# Fitting a minibinder to a Lin1244/Lin1753-like domain

How can a binder cover exposed hydrophobic side chains while accommodating the polar and charged groups among them? That is the problem posed by a largely helical site on the Lin1244/Lin1753-like N-terminal domain-containing protein from Polaribacter sp. SA4-10. All structures and binding outcomes here are computed predictions, not measurements.

Target sequence: MNRKIKRLIKNFSGNGFLIYSFILTEIYRDKGYFLEWDNDADFDIFEALNISENLVNEVVNYSCLIGLFNQELWEEKNIITTKNIQEFWAKVAKIVKRKNQAVISDFLVKT

Starting 78-residue minibinder: QSIIELLREIFALLKEDDDDDPDEEAEEKLTEVLIELLPKKGGFSPSIINKFVKILLRVPRKIGRLVIYNVLKEFFYD

The predicted pose of the binder on its target:
Amino acid sequence: MNRKIKRLIKNFSGNGFLIYSFILTEIYRDKGYFLEWDNDADFDIFEALNISENLVNEVVNYSCLIGLFNQELWEEKNIITTKNIQEFWAKVAKIVKRKNQAVISDFLVKT
Amino acid sequence: QSIIELLREIFALLKEDDDDDPDEEAEEKLTEVLIELLPKKGGFSPSIINKFVKILLRVPRKIGRLVIYNVLKEFFYD
Repeated sequence: MNRKIKRLIKNFSGNGFLIYSFILTEIYRDKGYFLEWDNDADFDIFEALNISENLVNEVVNYSCLIGLFNQELWEEKNIITTKNIQEFWAKVAKIVKRKNQAVISDFLVKT
Repeated sequence: QSIIELLREIFALLKEDDDDDPDEEAEEKLTEVLIELLPKKGGFSPSIINKFVKILLRVPRKIGRLVIYNVLKEFFYD
């Protein structure tokens, strides 16, 4: 298991695991390389998982703190992503032939 | 058995393409497999695993195998 994920689970147990997993799948099912966090995002997780909105926000903030999500993009642009997510999506786009997807360069993690 | 062989078995269940409706059989089998794979001491109760399976099955079938593989790889490889 990834050491950052082990730290997340240590601090938040099974509900932290579920929140992180839900956010990952939301990233991949929508734009694939980021998720824009809107005013209803924590409510949507509450409805799907029956996990409090406060815990959702705590998990997101902690995930940025430990580097599971990019903190700068989260704080400045209200988006959730990281280098690993974007590298994986680049591979997926080649496999499923989504070469025509528009990419927002401001949302890319700098190398 | 390796995580790769386990994922191949799960992906065979997700190949049913006659409808996009959720396959309760695939959900049940994925849950059973993950209950055996995930450590029982890490806060991974059957309730948590069931919710996790439902999360994984939200991904569109078109990309679902690749996404499920990547998510499970994050949790099961050291």

Each variant is made from, and compared with, the reference: the best design so far, initially the starting sequence. Replacements are always in the binder, and target residues are identified as such.

## Helices 3 and 4 across the hydrophobic face

What does p.Val67Thr/p.Phe75Ile do in helix 4, where Val67 meets target Tyr28 and Phe75 covers target Ile5, Phe17 and Tyr20? Predicted binding is essentially unchanged, so the reference stays. Thr67 keeps its partner. Ile75 packs only against target Phe17 but gains a backbone hydrogen bond to target Asn2, which may compensate.

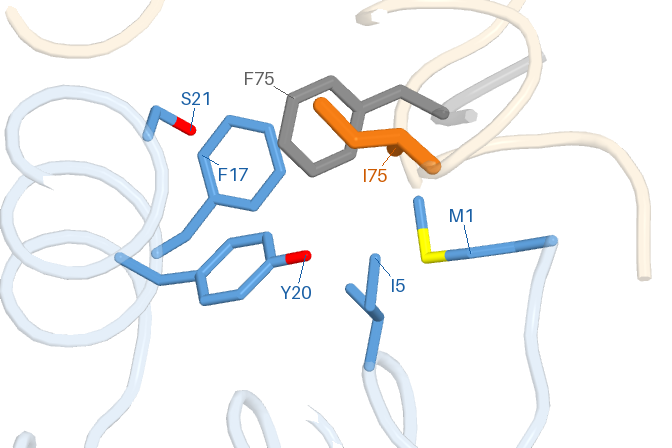
The p.Phe75Ile replacement, with the old side chain gray, the new one orange, and target residues including Ile5, Phe17 and Tyr20 blue. The close-ups each come from a single predicted structure, whose polar contacts are dashed; the text goes by what most predictions agree on, which may be fewer bonds.

How does p.Leu66His fare, replacing a helix 4 leucine that rests on target Val92 and Ile95? The variant is about as likely to bind, by the model, and is not kept. Histidine retains only target Ile95, suggesting that the other contact is dispensable.

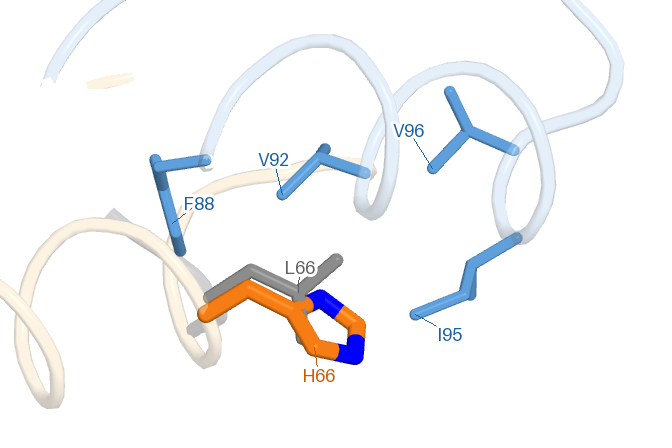
The p.Leu66His replacement beside target Val92 and Ile95.

What follows from p.Phe52Asn/p.Arg58Glu? Phe52 in helix 3 lies against target Phe17 and Ser21, while loop residue Arg58 touches target Phe22 and forms a salt bridge with target Glu26. The pair is predicted to destabilize the complex greatly and is dropped. No reliable binding arrangement emerges. Lost hydrophobic surface or repulsion between glutamates could be responsible.

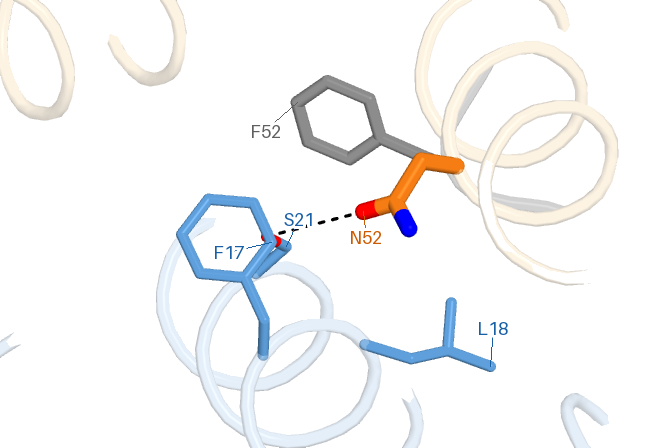
Target Phe17, Leu18 and Ser21 around p.Phe52Asn.

What if p.Phe75Val alone removes the ring that meets target Ile5, Phe17 and Tyr20? Modelled binding holds level, and the reference stands. Like isoleucine, valine keeps target Phe17 and bonds through its backbone to target Asn2, so the ring appears unnecessary.

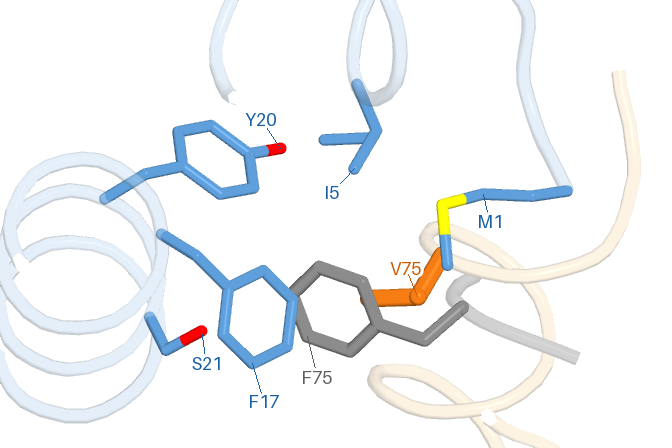
The p.Phe75Val replacement near target Ile5, Phe17 and Tyr20.

And p.Phe75Leu, facing the same three residues? It is predicted to leave binding much the same and is set aside. Leucine reaches all three, and binder Gly42 gains backbone hydrogen bonds to target Ser13 and Gly14, but other contacts are lost, perhaps cancelling the gain.

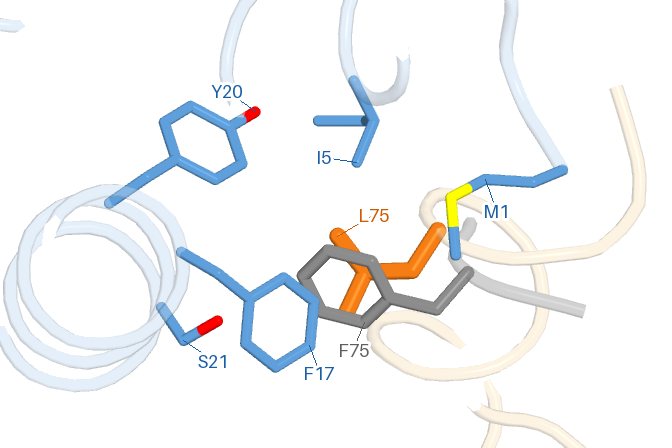
Target Ile5, Phe17 and Tyr20 around p.Phe75Leu.

How does the complex respond to p.Ile48Tyr/p.Val67Leu? Ile48 in helix 3 sits against target Gly14, Phe17 and Leu18, and Val67 against target Tyr28. This variant is far less likely to bind, by the model, and is discarded. The binder cannot be placed with confidence. Both side chains grow, so crowding at either position is plausible.

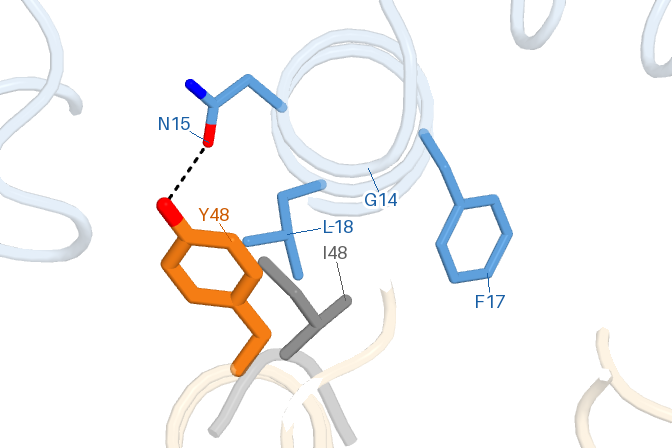
The p.Ile48Tyr replacement beside target Gly14, Phe17 and Leu18.

What comes of p.Lys51Ile/p.Tyr77Val? Lys51 in helix 3 touches target Leu18 and hydrogen-bonds to the backbone of target Leu49, while Tyr77 in the tail pairs its backbone with that of target Met1. Predicted stability hardly moves, and neither replacement is kept. Ile51 preserves the packing, but both hydrogen bonds disappear, suggesting they contribute little.

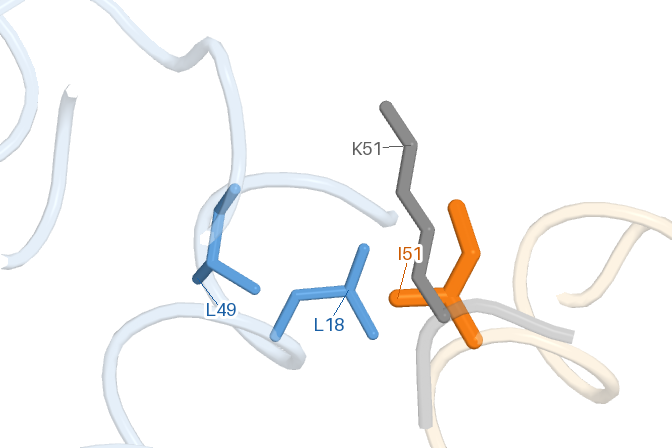
Target Leu18 and Leu49 beside p.Lys51Ile.

What happens when p.Phe75Met puts a flexible chain where the ring meets target Ile5, Phe17 and Tyr20? Computed binding is comparable, leaving the reference in place. Methionine lies against target Phe17, Tyr20 and Ser21. The position seems to accept varied hydrophobic shapes.

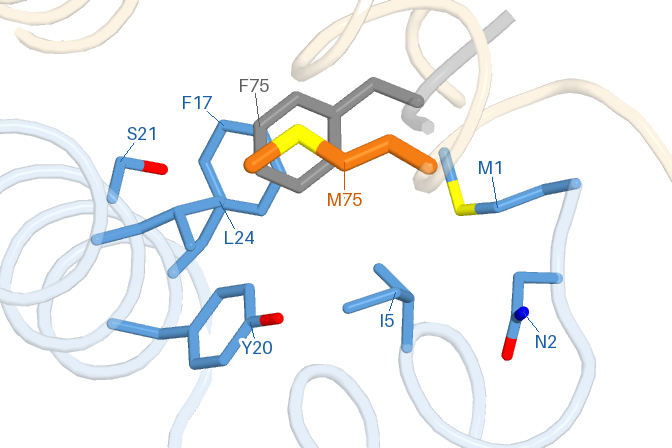
The p.Phe75Met replacement near target Phe17, Tyr20 and Ser21.

What is the effect of p.Ile48Val, which shortens the side chain resting on target Gly14, Phe17 and Leu18? The model finds it neutral, and it is not carried forward. Valine still covers target Gly14 and Leu18, which apparently suffices.

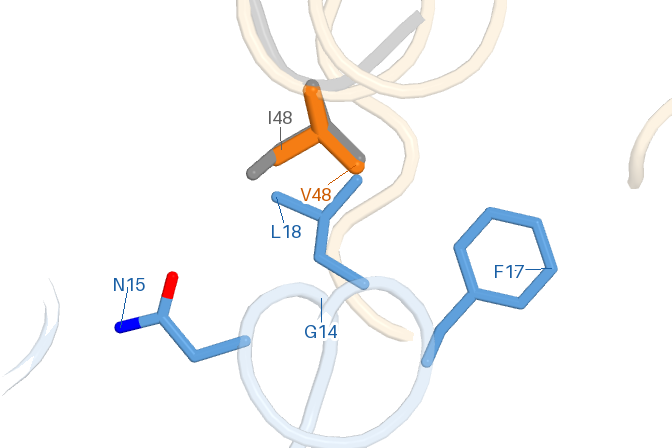
Target Gly14, Phe17 and Leu18 around p.Ile48Val.

How does p.Ile55Leu fare in helix 3, where isoleucine contacts target Leu18, Ser21, Phe22, Thr25 and Leu49? It is predicted to improve binding and becomes the reference. Leu55 touches just target Ser21 and Phe22, while binder Arg58 and Val59 now reach target Arg29. Moving the side chain's branch away from the backbone may let the helix and adjoining loop settle more comfortably.

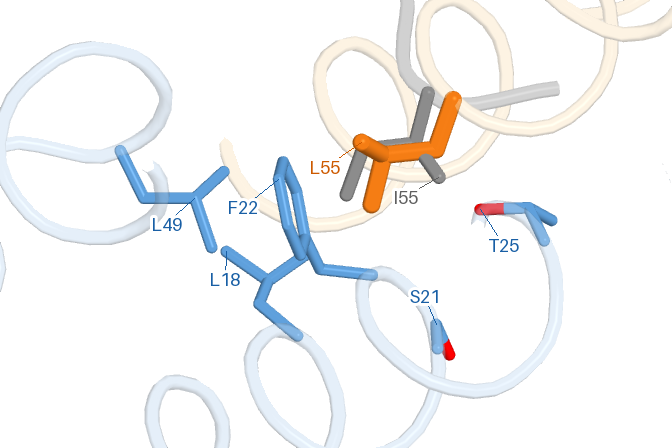
The p.Ile55Leu replacement among target Leu18, Ser21, Phe22 and Thr25.

## Helix 3 and its flanking loops

What does p.Gly42Glu do at a loop glycine that only grazes target Ile9? It is predicted to boost binding and joins Leu55 in the reference. Glu42 also just brushes that residue. Elsewhere, binder Ile63 and Leu66 gain contact with target Tyr28, and binder Arg58 loses its salt bridge. The local contacts do not explain the gain.

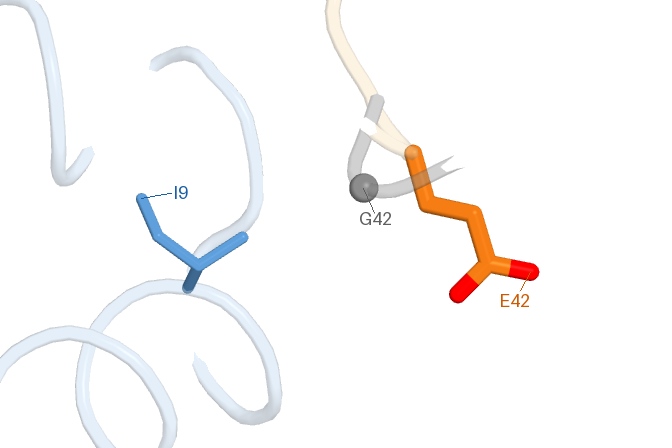
Target Ile9 beside p.Gly42Glu.

What about p.Lys41Gln/p.Phe52Tyr, where loop residue Lys41 skims target Met1 and Phe52 meets target Phe17 and Ser21? The pair is predicted to impair binding and is dropped. Gln41 scarcely reaches target Ile9. Tyr52 keeps both partners, adds target Leu18 and hydrogen-bonds to target Ser21. Stripping water from its hydroxyl may cost more than that bond returns, though Gln41 could also contribute.

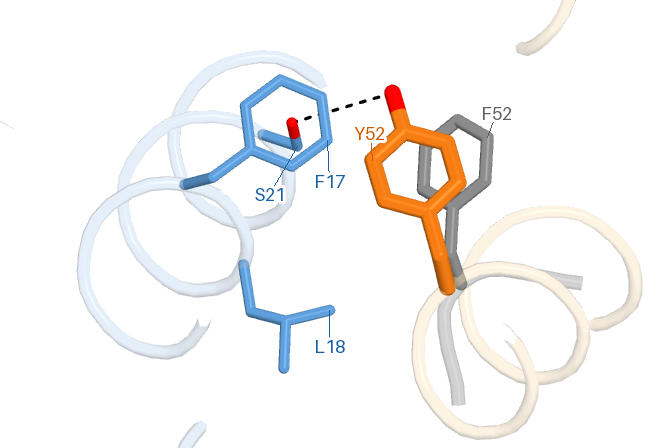
The p.Phe52Tyr replacement near target Phe17, Leu18 and Ser21.

What follows from p.Leu38Thr, at a loop position with no lasting target contact? It is predicted to diminish binding sharply, so leucine stays. Threonine makes no steady contact either, but binder Ile63 and Leu66 lose target Tyr28. Leucine may support the binder's own shape and so affect the interface indirectly.

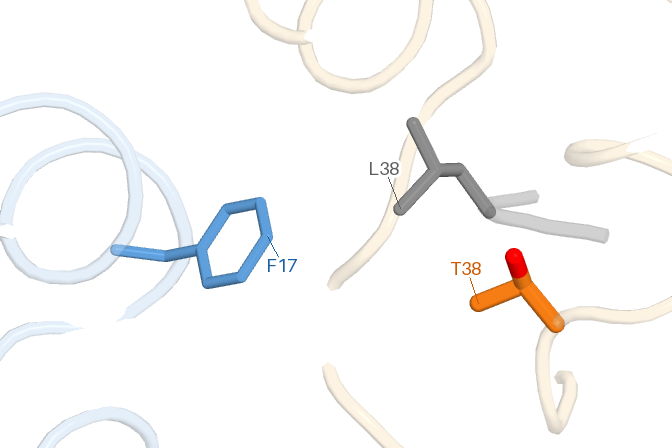
The p.Leu38Thr replacement with target Phe17.

How does p.Phe52Leu/p.Val59Phe fare, given that Phe52 touches target Phe17 and Ser21, and loop residue Val59 touches target Thr25? The pair is predicted to stabilize the complex, and both enter the reference. Leu52 meets target Phe17 and Leu18, Phe59 spans target Thr25, Tyr28 and Arg29, and binder Glu42 gains a backbone hydrogen bond to target Gly14. Broader coverage by the new ring may help, as may leucine's fit, but their effects cannot be separated.

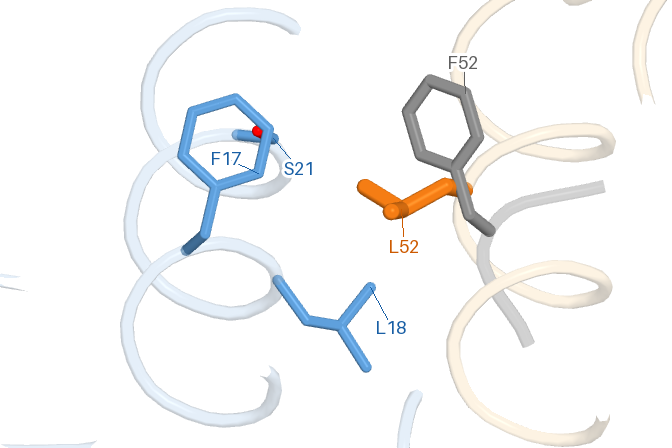
Target Phe17, Leu18 and Ser21 around p.Phe52Leu.

## Helix 4 and its ends

What does p.Ile63Tyr/p.Asp78Asn do, where loop residue Ile63 rests on target Val92 and terminal Asp78 grazes target Met1? The variant is less likely to bind, by the model, and is not kept. Tyr63 contacts target Tyr28, Phe88 and Val96, hydrogen-bonding to the backbone of the first, while Asn78 brushes target Asn2. Binder Asn70 and Glu74 lose packing, so the bulkier residue may displace helix 4, although neither replacement is tested alone.

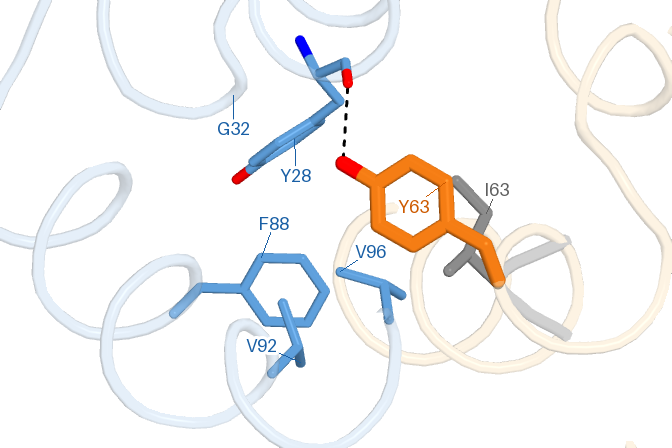
The p.Ile63Tyr replacement among target Tyr28, Phe88, Val92 and Val96.

What happens with p.Glu74Thr, replacing a helix 4 glutamate that lies along target Asn2 and Ile5? It is predicted to impair binding severely, and the reference stands. Thr74 makes only glancing contacts, and binder Ile63 and Asn70 lose packing too. A short, beta-branched side chain probably reaches less far and suits the helix less well.

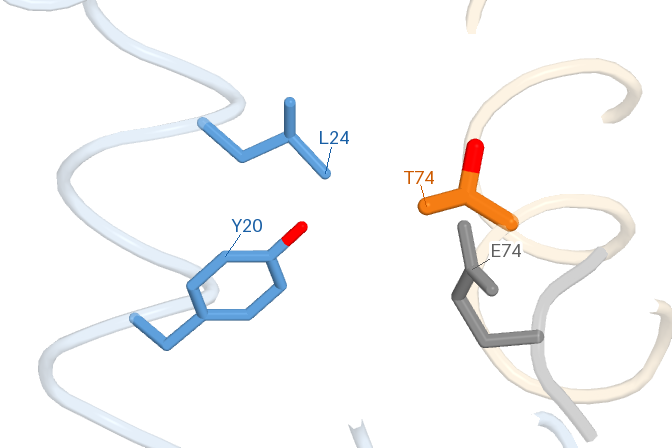
The p.Glu74Thr replacement near target Tyr20 and Leu24, with the old binder superimposed on the new pose.

## The whole interface

The best design is p.Gly42Glu/p.Phe52Leu/p.Ile55Leu/p.Val59Phe. It is far more likely to bind than the starting design, by the model, and its interface is predicted with confidence.

Final sequence: QSIIELLREIFALLKEDDDDDPDEEAEEKLTEVLIELLPKKEGFSPSIINKLVKLLLRFPRKIGRLVIYNVLKEFFYD

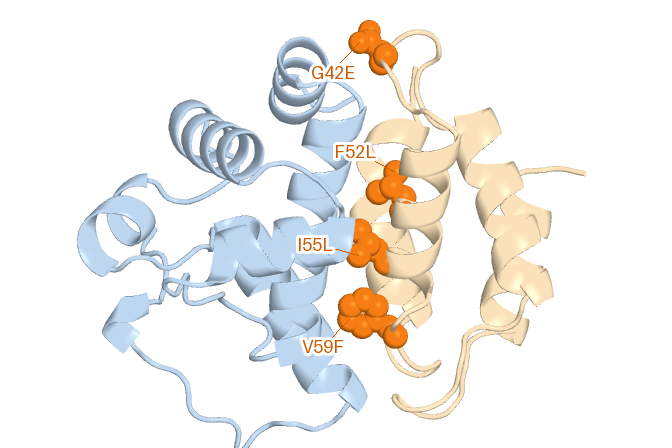
The final complex, with the target pale blue, the binder pale orange and the changed side chains as orange spheres.

The predictions favor medium-sized aliphatic side chains at binder positions 48, 52 and 55, covering target Gly14, Phe17, Leu18, Ser21 and Phe22. Leucine is preferred to isoleucine at 55, and Leu52 is favored together with Phe59, whose ring reaches target Tyr28 and Arg29. At the edge, they favor binder Glu42, which in the final model forms a salt bridge with target Lys10. They also favor keeping binder Leu38, and binder Glu74 against target Asn2 and Ile5. Binder position 75 accepts every hydrophobic residue tried, and positions 51 and 66 show some latitude.

The predictions argue against threonine at binder positions 38 and 74. Less certainly, because these replacements come in pairs, they discourage polar groups at 52, negative charge at 58 and extra bulk at 48, 63 or 67. Across this site, a close fit appears to matter more than a longer set of contacts.